Biochemist: The target is a HIT family protein from Gammaproteobacteria, possibly just one domain of it.

Target: MDCVFCQIGQGRAPAARVFEDEHCCAFMDIHPLGRGHVLVIPKTHVVQITELSDPVSNHLFSVARNILKAQRVVGWGVDGTNLLINDGKAANQTLPHTHIHVIPREKGDSLKSAGRLLLHVTGLFGPKTRPHILQEQAEALRNALETPSG

Starting minibinder: QTLEELLELLLAFIDDDDDWDDYDEEEFRKEVAAEIEFILNNAGDDGFYDDLMERSYKNYTESWLEYLQ

The predicted pose of the binder on its target:
């Protein structure tokens, strides 16, 4: 079956995109663990991060770090961010196309985050975030990435 | 009783600031409660975690396909 993240990375599906270049793509997660949760993927379909060349792996991290900075410019995760890769089945890798999570955290959100994680692990996920919210968030992040910090 | 109270607490924290689409809250609550009971009854079984991961993959993929339409 065609991988949904491949469809997004190849421009064949309209995700709420934050960043794109020749090797990678970043877009909003439709079931965020925190407000502004972004996924960063290689356009090459590999399941685990260890399957990528060093230059592409390093580039993915660089893009993820820039997105983390843009999130803080927008005002998300100013006090903390989870930057993580669930690499492998034992690490709860849900979709077999490697991806970096960039998850803004807010003060006092531990119980909410744990509840959302429970929904993810069980496959329930809950309702999707409203599409216009994701589009607005992606636009804000794109603007923050394009505008030099002061 | 205690399970129901825990479920209500978790759902209240999940819903508090959410930008979720409209949904049937009562139906969703029943679904989550049934799932928690299922997990409690089956968590020790061989292959249980693999089955959950397969379901998560299918449901996450389906959710994306719906969104991208």
């Amino acid at each position: 079956m065609d991988c949904v993240f491949c469809q997004i990375g190849q421009g064949r599906a309209p995700a709420a995109r934050v960043f794109e270049d020749e090797h990678c793509c970043a877009f909003m997660d439709i079931h965020p663990l925190g407000r502004g949760h972004v996924l960063v993927i290689p356009k090459t379909h590999v399941v685990q991060i260890t399957e990528l060349s060093d230059p592409v792996s390093n580039h993915l991290f660089s893009v993820a770090r820039n997105i983390l900075k843009a999130q803080r410019v927008v005002g998300w995760g100013v006090d903390g961010t989870n930057l993580l890769i669930n690499d492998g089945k034992a690490a709860n890798q849900t979709l077999p196309h490697t991806h970096i999570h960039v998850i803004p955290r807010e003060k006092g959100d531990s119980l909410k985050s744990a509840g959302r994680l429970l929904l993810h692990v069980t496959g329930l996920f809950g309702p999707k975030t409203r599409p216009h919210i994701l589009q607005e968030q992606a636009e804000a992040l794109r603007n923050a990435l394009e505008t030099p910090s002061g | 009783q205690t399970l129901e109270e825990l479920l209500e607490l978790l759902l209240a924290f999940i819903d508090d600031d959410d930008d979720w689409d409209d949904y049937d809250e009562e139906e969703f609550r029943k679904e989550v409660a049934a799932e928690i009971e299922f997990i409690l009854n089956n968590a020790g079984d061989d292959g249980f975690y693999d089955d959950l991961m397969e379901r998560s993959y299918k449901n996450y993929t389906e959710s994306w396909l719906e969104y991208l339409q």

Structural biologist: All structures and binding outcomes here are computed, not measured.

Biochemist: What does p.Asp21Leu do in the binder's loop?

Structural biologist: Asp21 makes a backbone hydrogen bond with target Lys128 and rests against Arg130. The edit is predicted to be damaging. Leucine meets Pro127 and bonds to Arg130 through its backbone, but the Lys128 link disappears. Aspartate may suit this basic patch better.

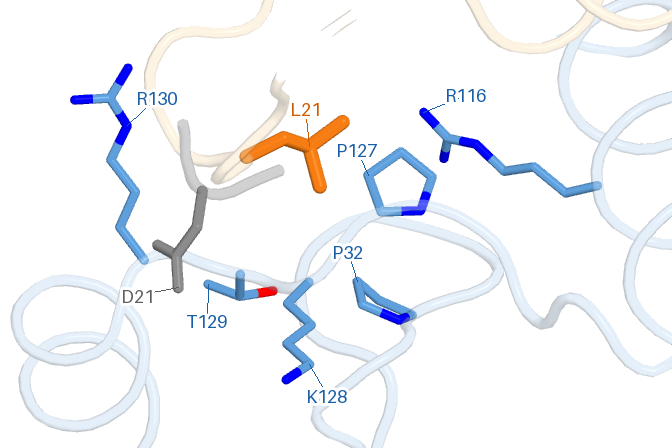
Binder edit p.Asp21Leu near Pro127, Lys128 and Arg130, with the old side chain overlaid in gray, the new one orange and target residues blue. These views use one predicted model apiece and draw its polar contacts as dashes; the description keeps to bonds found in a majority of the models.

Biochemist: And p.Ser56Lys, in helix 3?

Structural biologist: Ser56 hydrogen-bonds to the target backbone at His120, Val121 and Gly123, and touches Phe125. Predicted binding is reduced. No reliable pose emerges; perhaps lysine cannot replace a small hydroxyl so well connected.

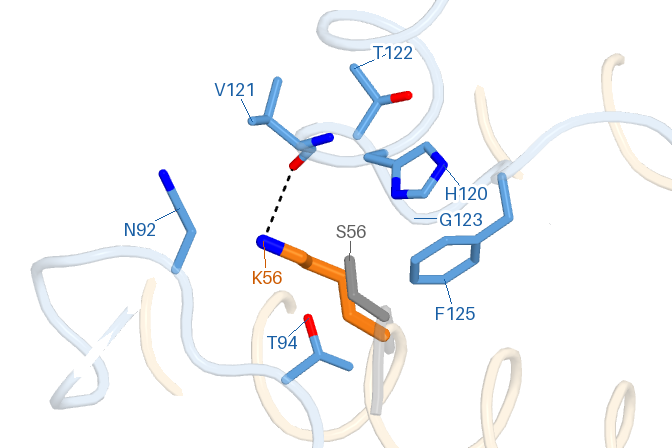
Edit p.Ser56Lys beside target His120, Val121 and Gly123.

Biochemist: Loop residue Asp17 forms a salt bridge with target Lys112. What about p.Asp17Glu?

Structural biologist: It is predicted to be tolerated. Glutamate gives up the bridge and only grazes target Arg130, but binder Asp16 pairs with target Arg116, possibly compensating.

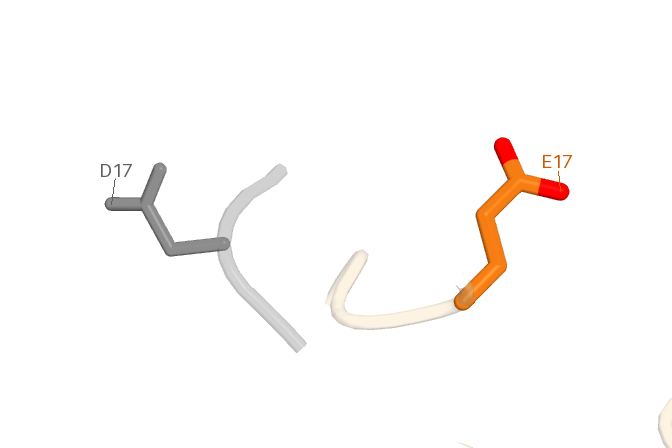
Edit p.Asp17Glu, with no target residue close enough to draw.

Biochemist: How does p.Ile14Arg fare in helix 1?

Structural biologist: Ile14 lies against target Gly115 and Leu119. Predicted binding is essentially unchanged. Arginine sits near the likewise positive target Lys112, but new contacts from binder Trp20 may offset that.

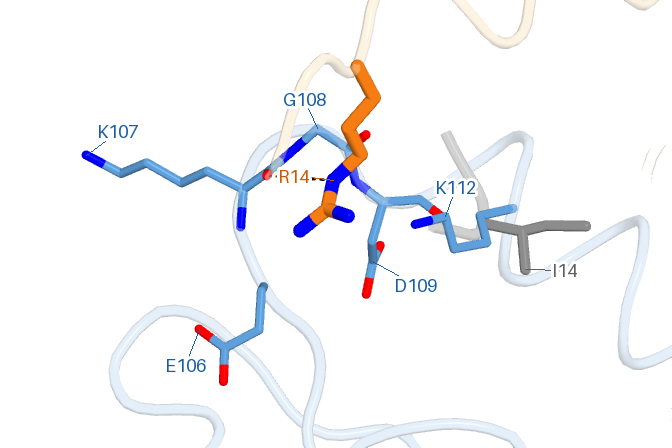
Edit p.Ile14Arg near target Asp109 and Lys112.

Biochemist: Suppose the candidate combines p.Leu10Thr and p.Glu35Gln?

Structural biologist: Leu10, in helix 1, skims target Gly115 and Leu118; Glu35, in helix 2, contacts Thr122 and Leu124. The pair is predicted to be advantageous and becomes the baseline. Thr10 reaches target Leu119, while Gln35 keeps Leu124 and hydrogen-bonds to Thr122's backbone. An amide can donate to a carbonyl where a carboxylate cannot, though neither edit earns the credit alone.

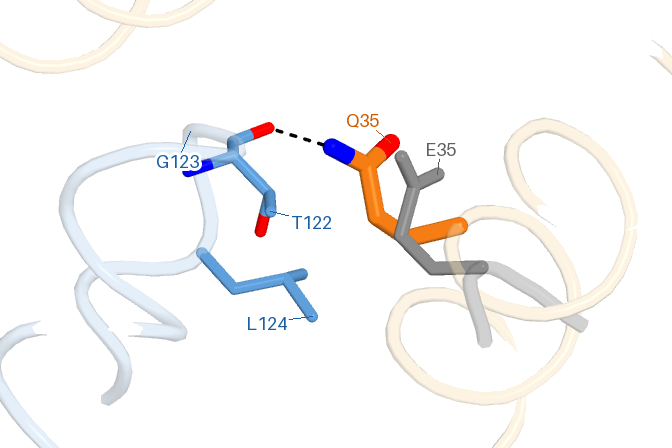
Edit p.Glu35Gln beside target Thr122, Gly123 and Leu124.

Biochemist: What about p.Asp15Leu with p.Asp21Phe?

Structural biologist: Asp15, in helix 1, pairs with target Lys112, and Asp21 has its Lys128 backbone bond and Arg130 contact. Together they are predicted to be harmful. Leu15 finds no lasting partner, and Phe21 meets only Pro127. Removing acids from a basic surface probably costs something, but the shares are unclear.

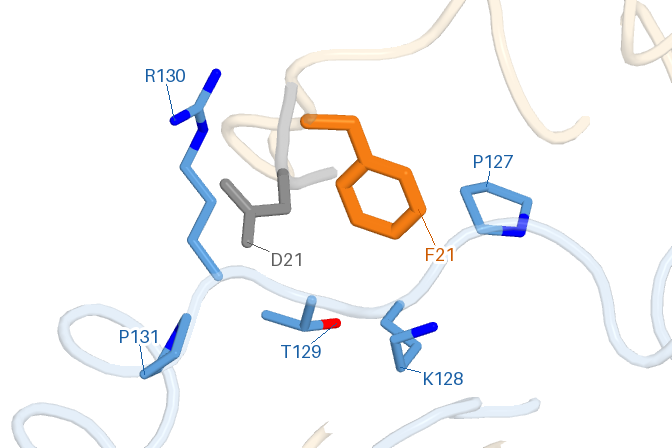
Edit p.Asp21Phe near target Pro127, Lys128 and Arg130.

Biochemist: How does p.Ser56Lys behave on this baseline?

Structural biologist: Serine still bonds to the backbone of target His120, Val121 and Gly123. The edit is predicted to be damaging. Lysine bonds to Asn92 and Val121's backbone, apparently too little to repay the lost His120 and Gly123 bonds.

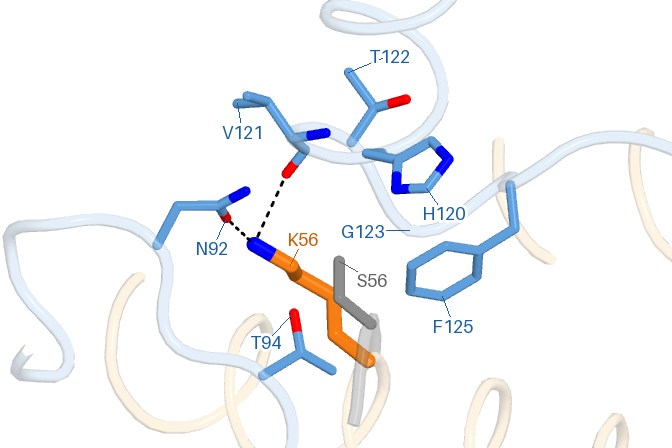
Edit p.Ser56Lys among target Asn92, His120, Val121 and Gly123.

Biochemist: And p.Phe28Gly with p.Gln35Ser, both in helix 2?

Structural biologist: Phe28 covers target Gly126 and Pro127; Gln35 engages Thr122's backbone and Leu124. Predicted binding is sharply reduced. Gly28 hardly reaches Pro127, while Ser35 still bonds to Thr122 and touches Leu124. Losing a ring to helix-weakening glycine is the likelier cause, though it isn't isolated.

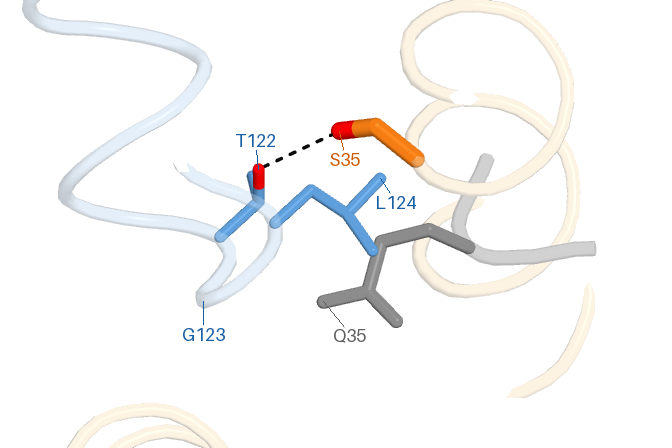
Edit p.Gln35Ser beside target Thr122 and Leu124.

Biochemist: Asp22, in the loop, has no consistent target partner. What does p.Asp22Gly do?

Structural biologist: It is predicted to be harmful. Glycine has no partner either, so contacts don't explain this; a floppier loop might.

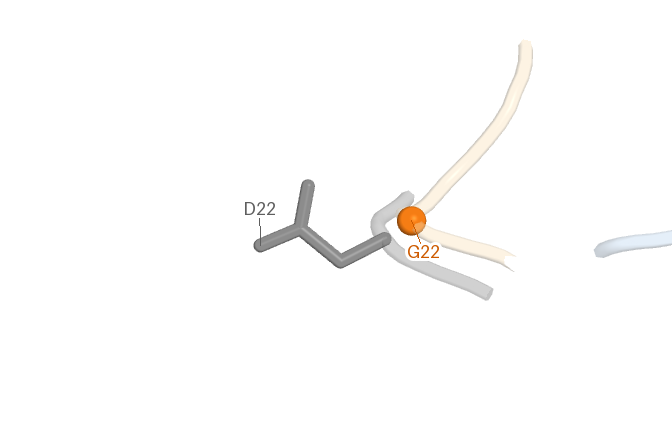
Edit p.Asp22Gly, with no target residue within drawing range.

Biochemist: What happens with p.Tyr67Val, near the end of helix 3?

Structural biologist: Tyr67 nestles among target Ile30, Lys128, Pro131 and Leu134. The edit is predicted to be severely damaging. Valine keeps Ile30 and Lys128 but misses Pro131 and Leu134, suggesting this largely hydrophobic site needs the ring's reach.

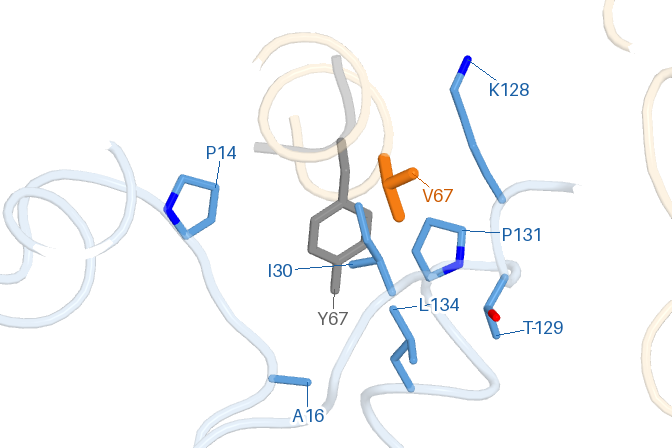
Edit p.Tyr67Val amid target Ile30, Lys128, Pro131 and Leu134.

Biochemist: And p.Asp18Gln, in the loop?

Structural biologist: Asp18's backbone hydrogen-bonds to target Arg130. Predicted binding is reduced. Glutamine holds no persistent contact. Since the lost bond came from the backbone, the effect may run through loop shape or charge.

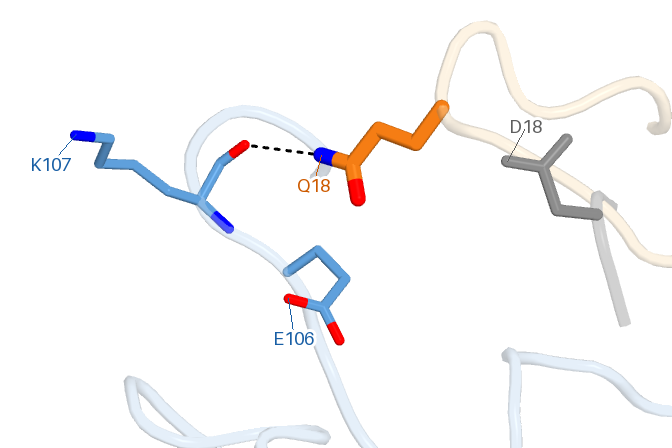
Edit p.Asp18Gln, overlaid on the old binder, near target Glu106 and Lys107.

Biochemist: How about p.Asp21Lys plus p.Tyr67Asp?

Structural biologist: Asp21 adjoins target Lys128 and Arg130, and Tyr67 fills the site by Ile30, Pro131 and Leu134. This candidate is predicted to be very harmful. Its placement is uncertain. Either edit could be responsible: one brings positive charge to a basic patch, the other an acid to a greasy one.

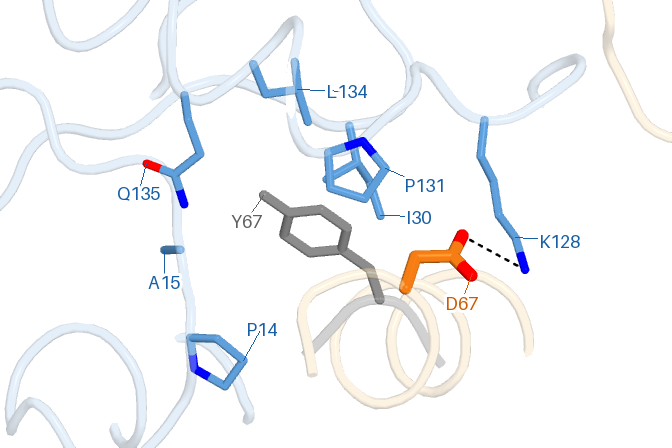
Edit p.Tyr67Asp near target Ile30, Pro131 and Leu134.

Biochemist: What does p.Asn59Phe do in helix 3?

Structural biologist: Asn59 bonds to target Gly123's backbone and leans on Phe125. The swap is predicted to be damaging. Phenylalanine contacts His31 and Phe125, but the pose moves and the binder's loop loses salt bridges to target Arg35 and Arg116. Extra bulk seems a poor trade for that hydrogen bond.

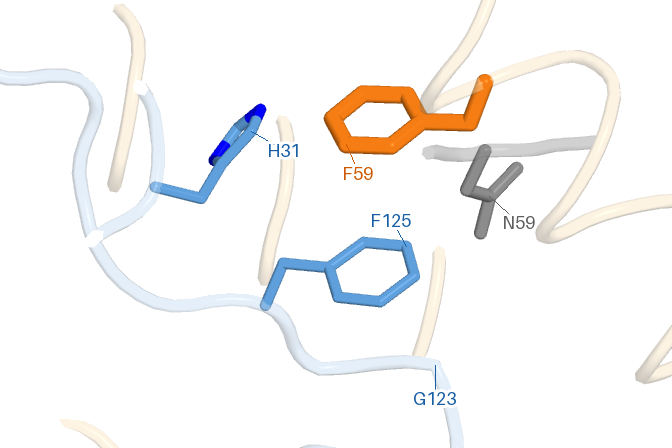
Edit p.Asn59Phe beside target His31, Gly123 and Phe125.

Biochemist: And p.Thr10Ile with p.Glu66Arg?

Structural biologist: Thr10 touches target Leu119, and Glu66, in helix 3, pairs with Lys128. Predicted binding is reduced. Ile10 keeps Leu119, whereas Arg66 puts positive charge beside Lys128. Repulsion is plausible, although the edits aren't separated.

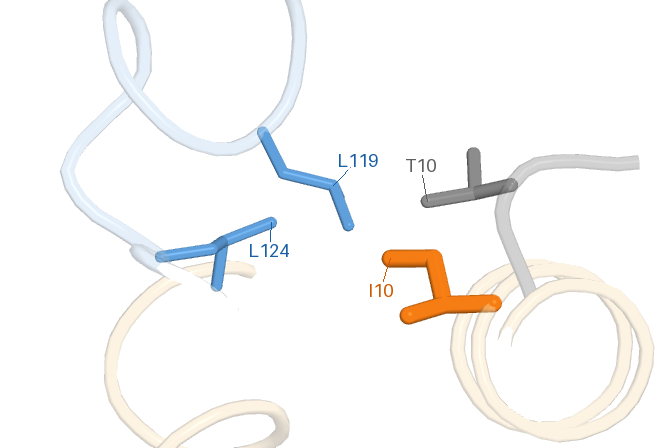
Edit p.Thr10Ile near target Leu119 and Leu124.

Biochemist: Val32, in helix 2, just brushes target Leu124. What comes of p.Val32Ser?

Structural biologist: It is predicted to be helpful, and the baseline now includes it. Serine's contact is similarly faint, so nothing local explains the gain. Helix 1 resettles, which may matter: binder Phe13 gains target Lys112, Arg116 and Leu119, while Thr10 and Ile14 leave Leu119.

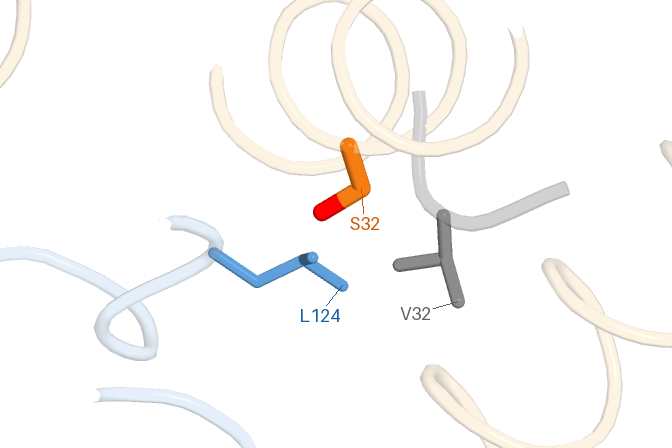
Edit p.Val32Ser beside target Leu124.

Biochemist: What does p.Ser56Lys do in this setting?

Structural biologist: Here Ser56 only skims target Thr94, Gly123 and Phe125. Predicted binding is improved, and lysine joins the baseline. It bonds to Asn92 and Val121's backbone and lies along Gly123 and Phe125. With serine's hydrogen bonds already gone, lysine presumably adds interactions without the earlier sacrifice.

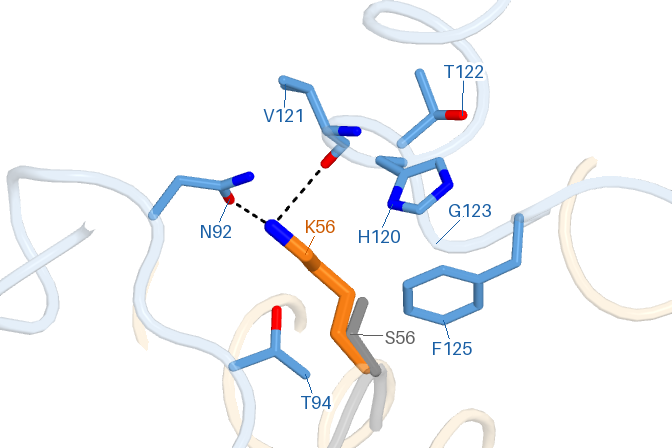
Edit p.Ser56Lys among target Asn92, Val121, Gly123 and Phe125.

Biochemist: And p.Asp17Glu on this baseline?

Structural biologist: Asp17 now bridges both target Lys112 and Arg116. The edit is predicted to be highly damaging. Glutamate holds neither. Its extra length seems ill suited in both settings, but here there is more to lose.

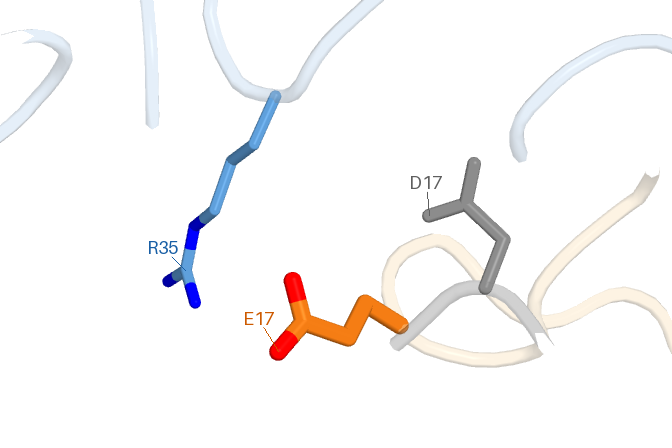
Edit p.Asp17Glu, overlaid on the old binder, near target Arg35.

Biochemist: Ile14 now rests against target Pro127. What about p.Ile14Leu?

Structural biologist: Predicted binding is greatly reduced. Leucine touches Pro127 too, so the contacts leave this unexplained.

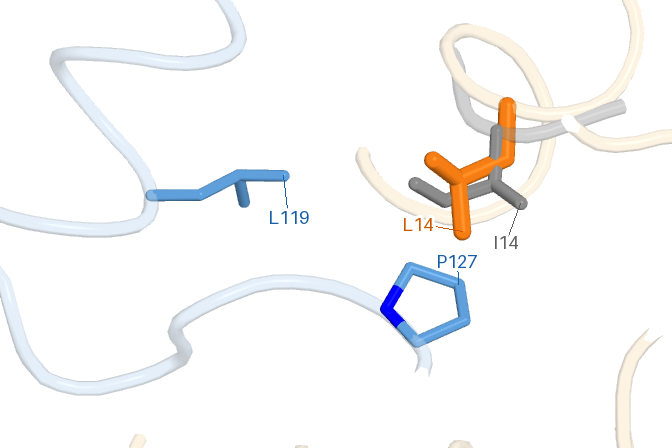
Edit p.Ile14Leu near target Leu119 and Pro127.

Biochemist: What about p.Tyr57Glu, in helix 3?

Structural biologist: Tyr57 contacts target Pro96. The edit is predicted to be harmless but brings no clear gain, so tyrosine stays. Glutamate also reaches Pro96, suggesting the ring is dispensable.

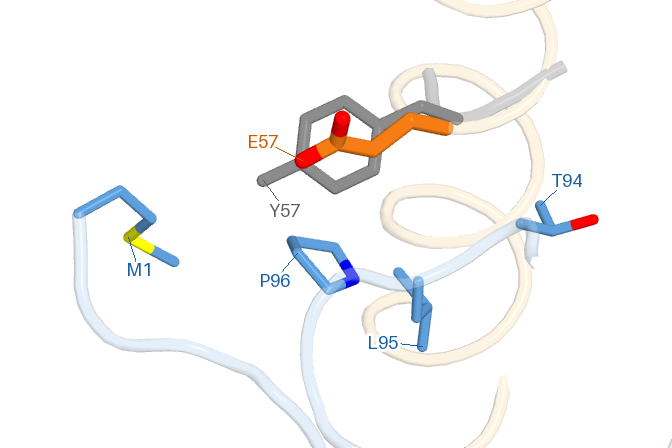
Edit p.Tyr57Glu near target Leu95 and Pro96.

Biochemist: Which design comes out best?

Structural biologist: The one carrying p.Leu10Thr, p.Glu35Gln, p.Val32Ser and p.Ser56Lys. Its predicted binding is greatly improved over the start, with a confidently modelled interface.

Final binder: QTLEELLELTLAFIDDDDDWDDYDEEEFRKESAAQIEFILNNAGDDGFYDDLMERKYKNYTESWLEYLQ

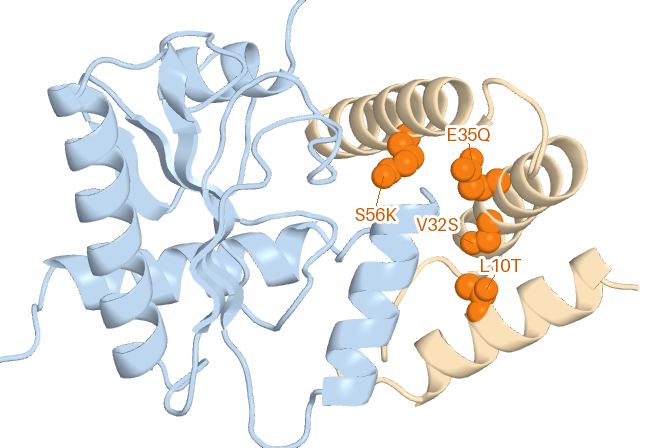
The final complex, with the target pale blue, the binder pale orange and side chains that differ from the start as orange spheres.

Biochemist: So what does this target want from a binder?

Structural biologist: The predictions favor large hydrophobic side chains on helix 3, especially Tyr67 against target Ile30, Pro131 and Leu134. Binder Tyr60, Trp64 and Leu68 extend that face over target Phe5, Ile8 and their neighbors, while Phe13 and Trp20 meet target Arg116, though none of these is tested by an edit.

Along the target's Val121 to Gly123 backbone, they favor hydrogen-bond donors: binder Gln35, Asn59 and Lys56, with lysine preferred only where serine has lost its bonds. Small, polar Ser32 suits the spot beside target Leu124.

Facing target Arg35, Lys112, Arg116, Lys128 and Arg130, they favor an acidic binder loop, particularly the short Asp17, and probably Glu66 on helix 3.

They argue against stripping those acids, shrinking Tyr67 or probably Phe28, and putting a bulky ring at 59. Even conservative swaps at binder positions 14 and 17 can be costly, so each edit needs judging against the pose it enters.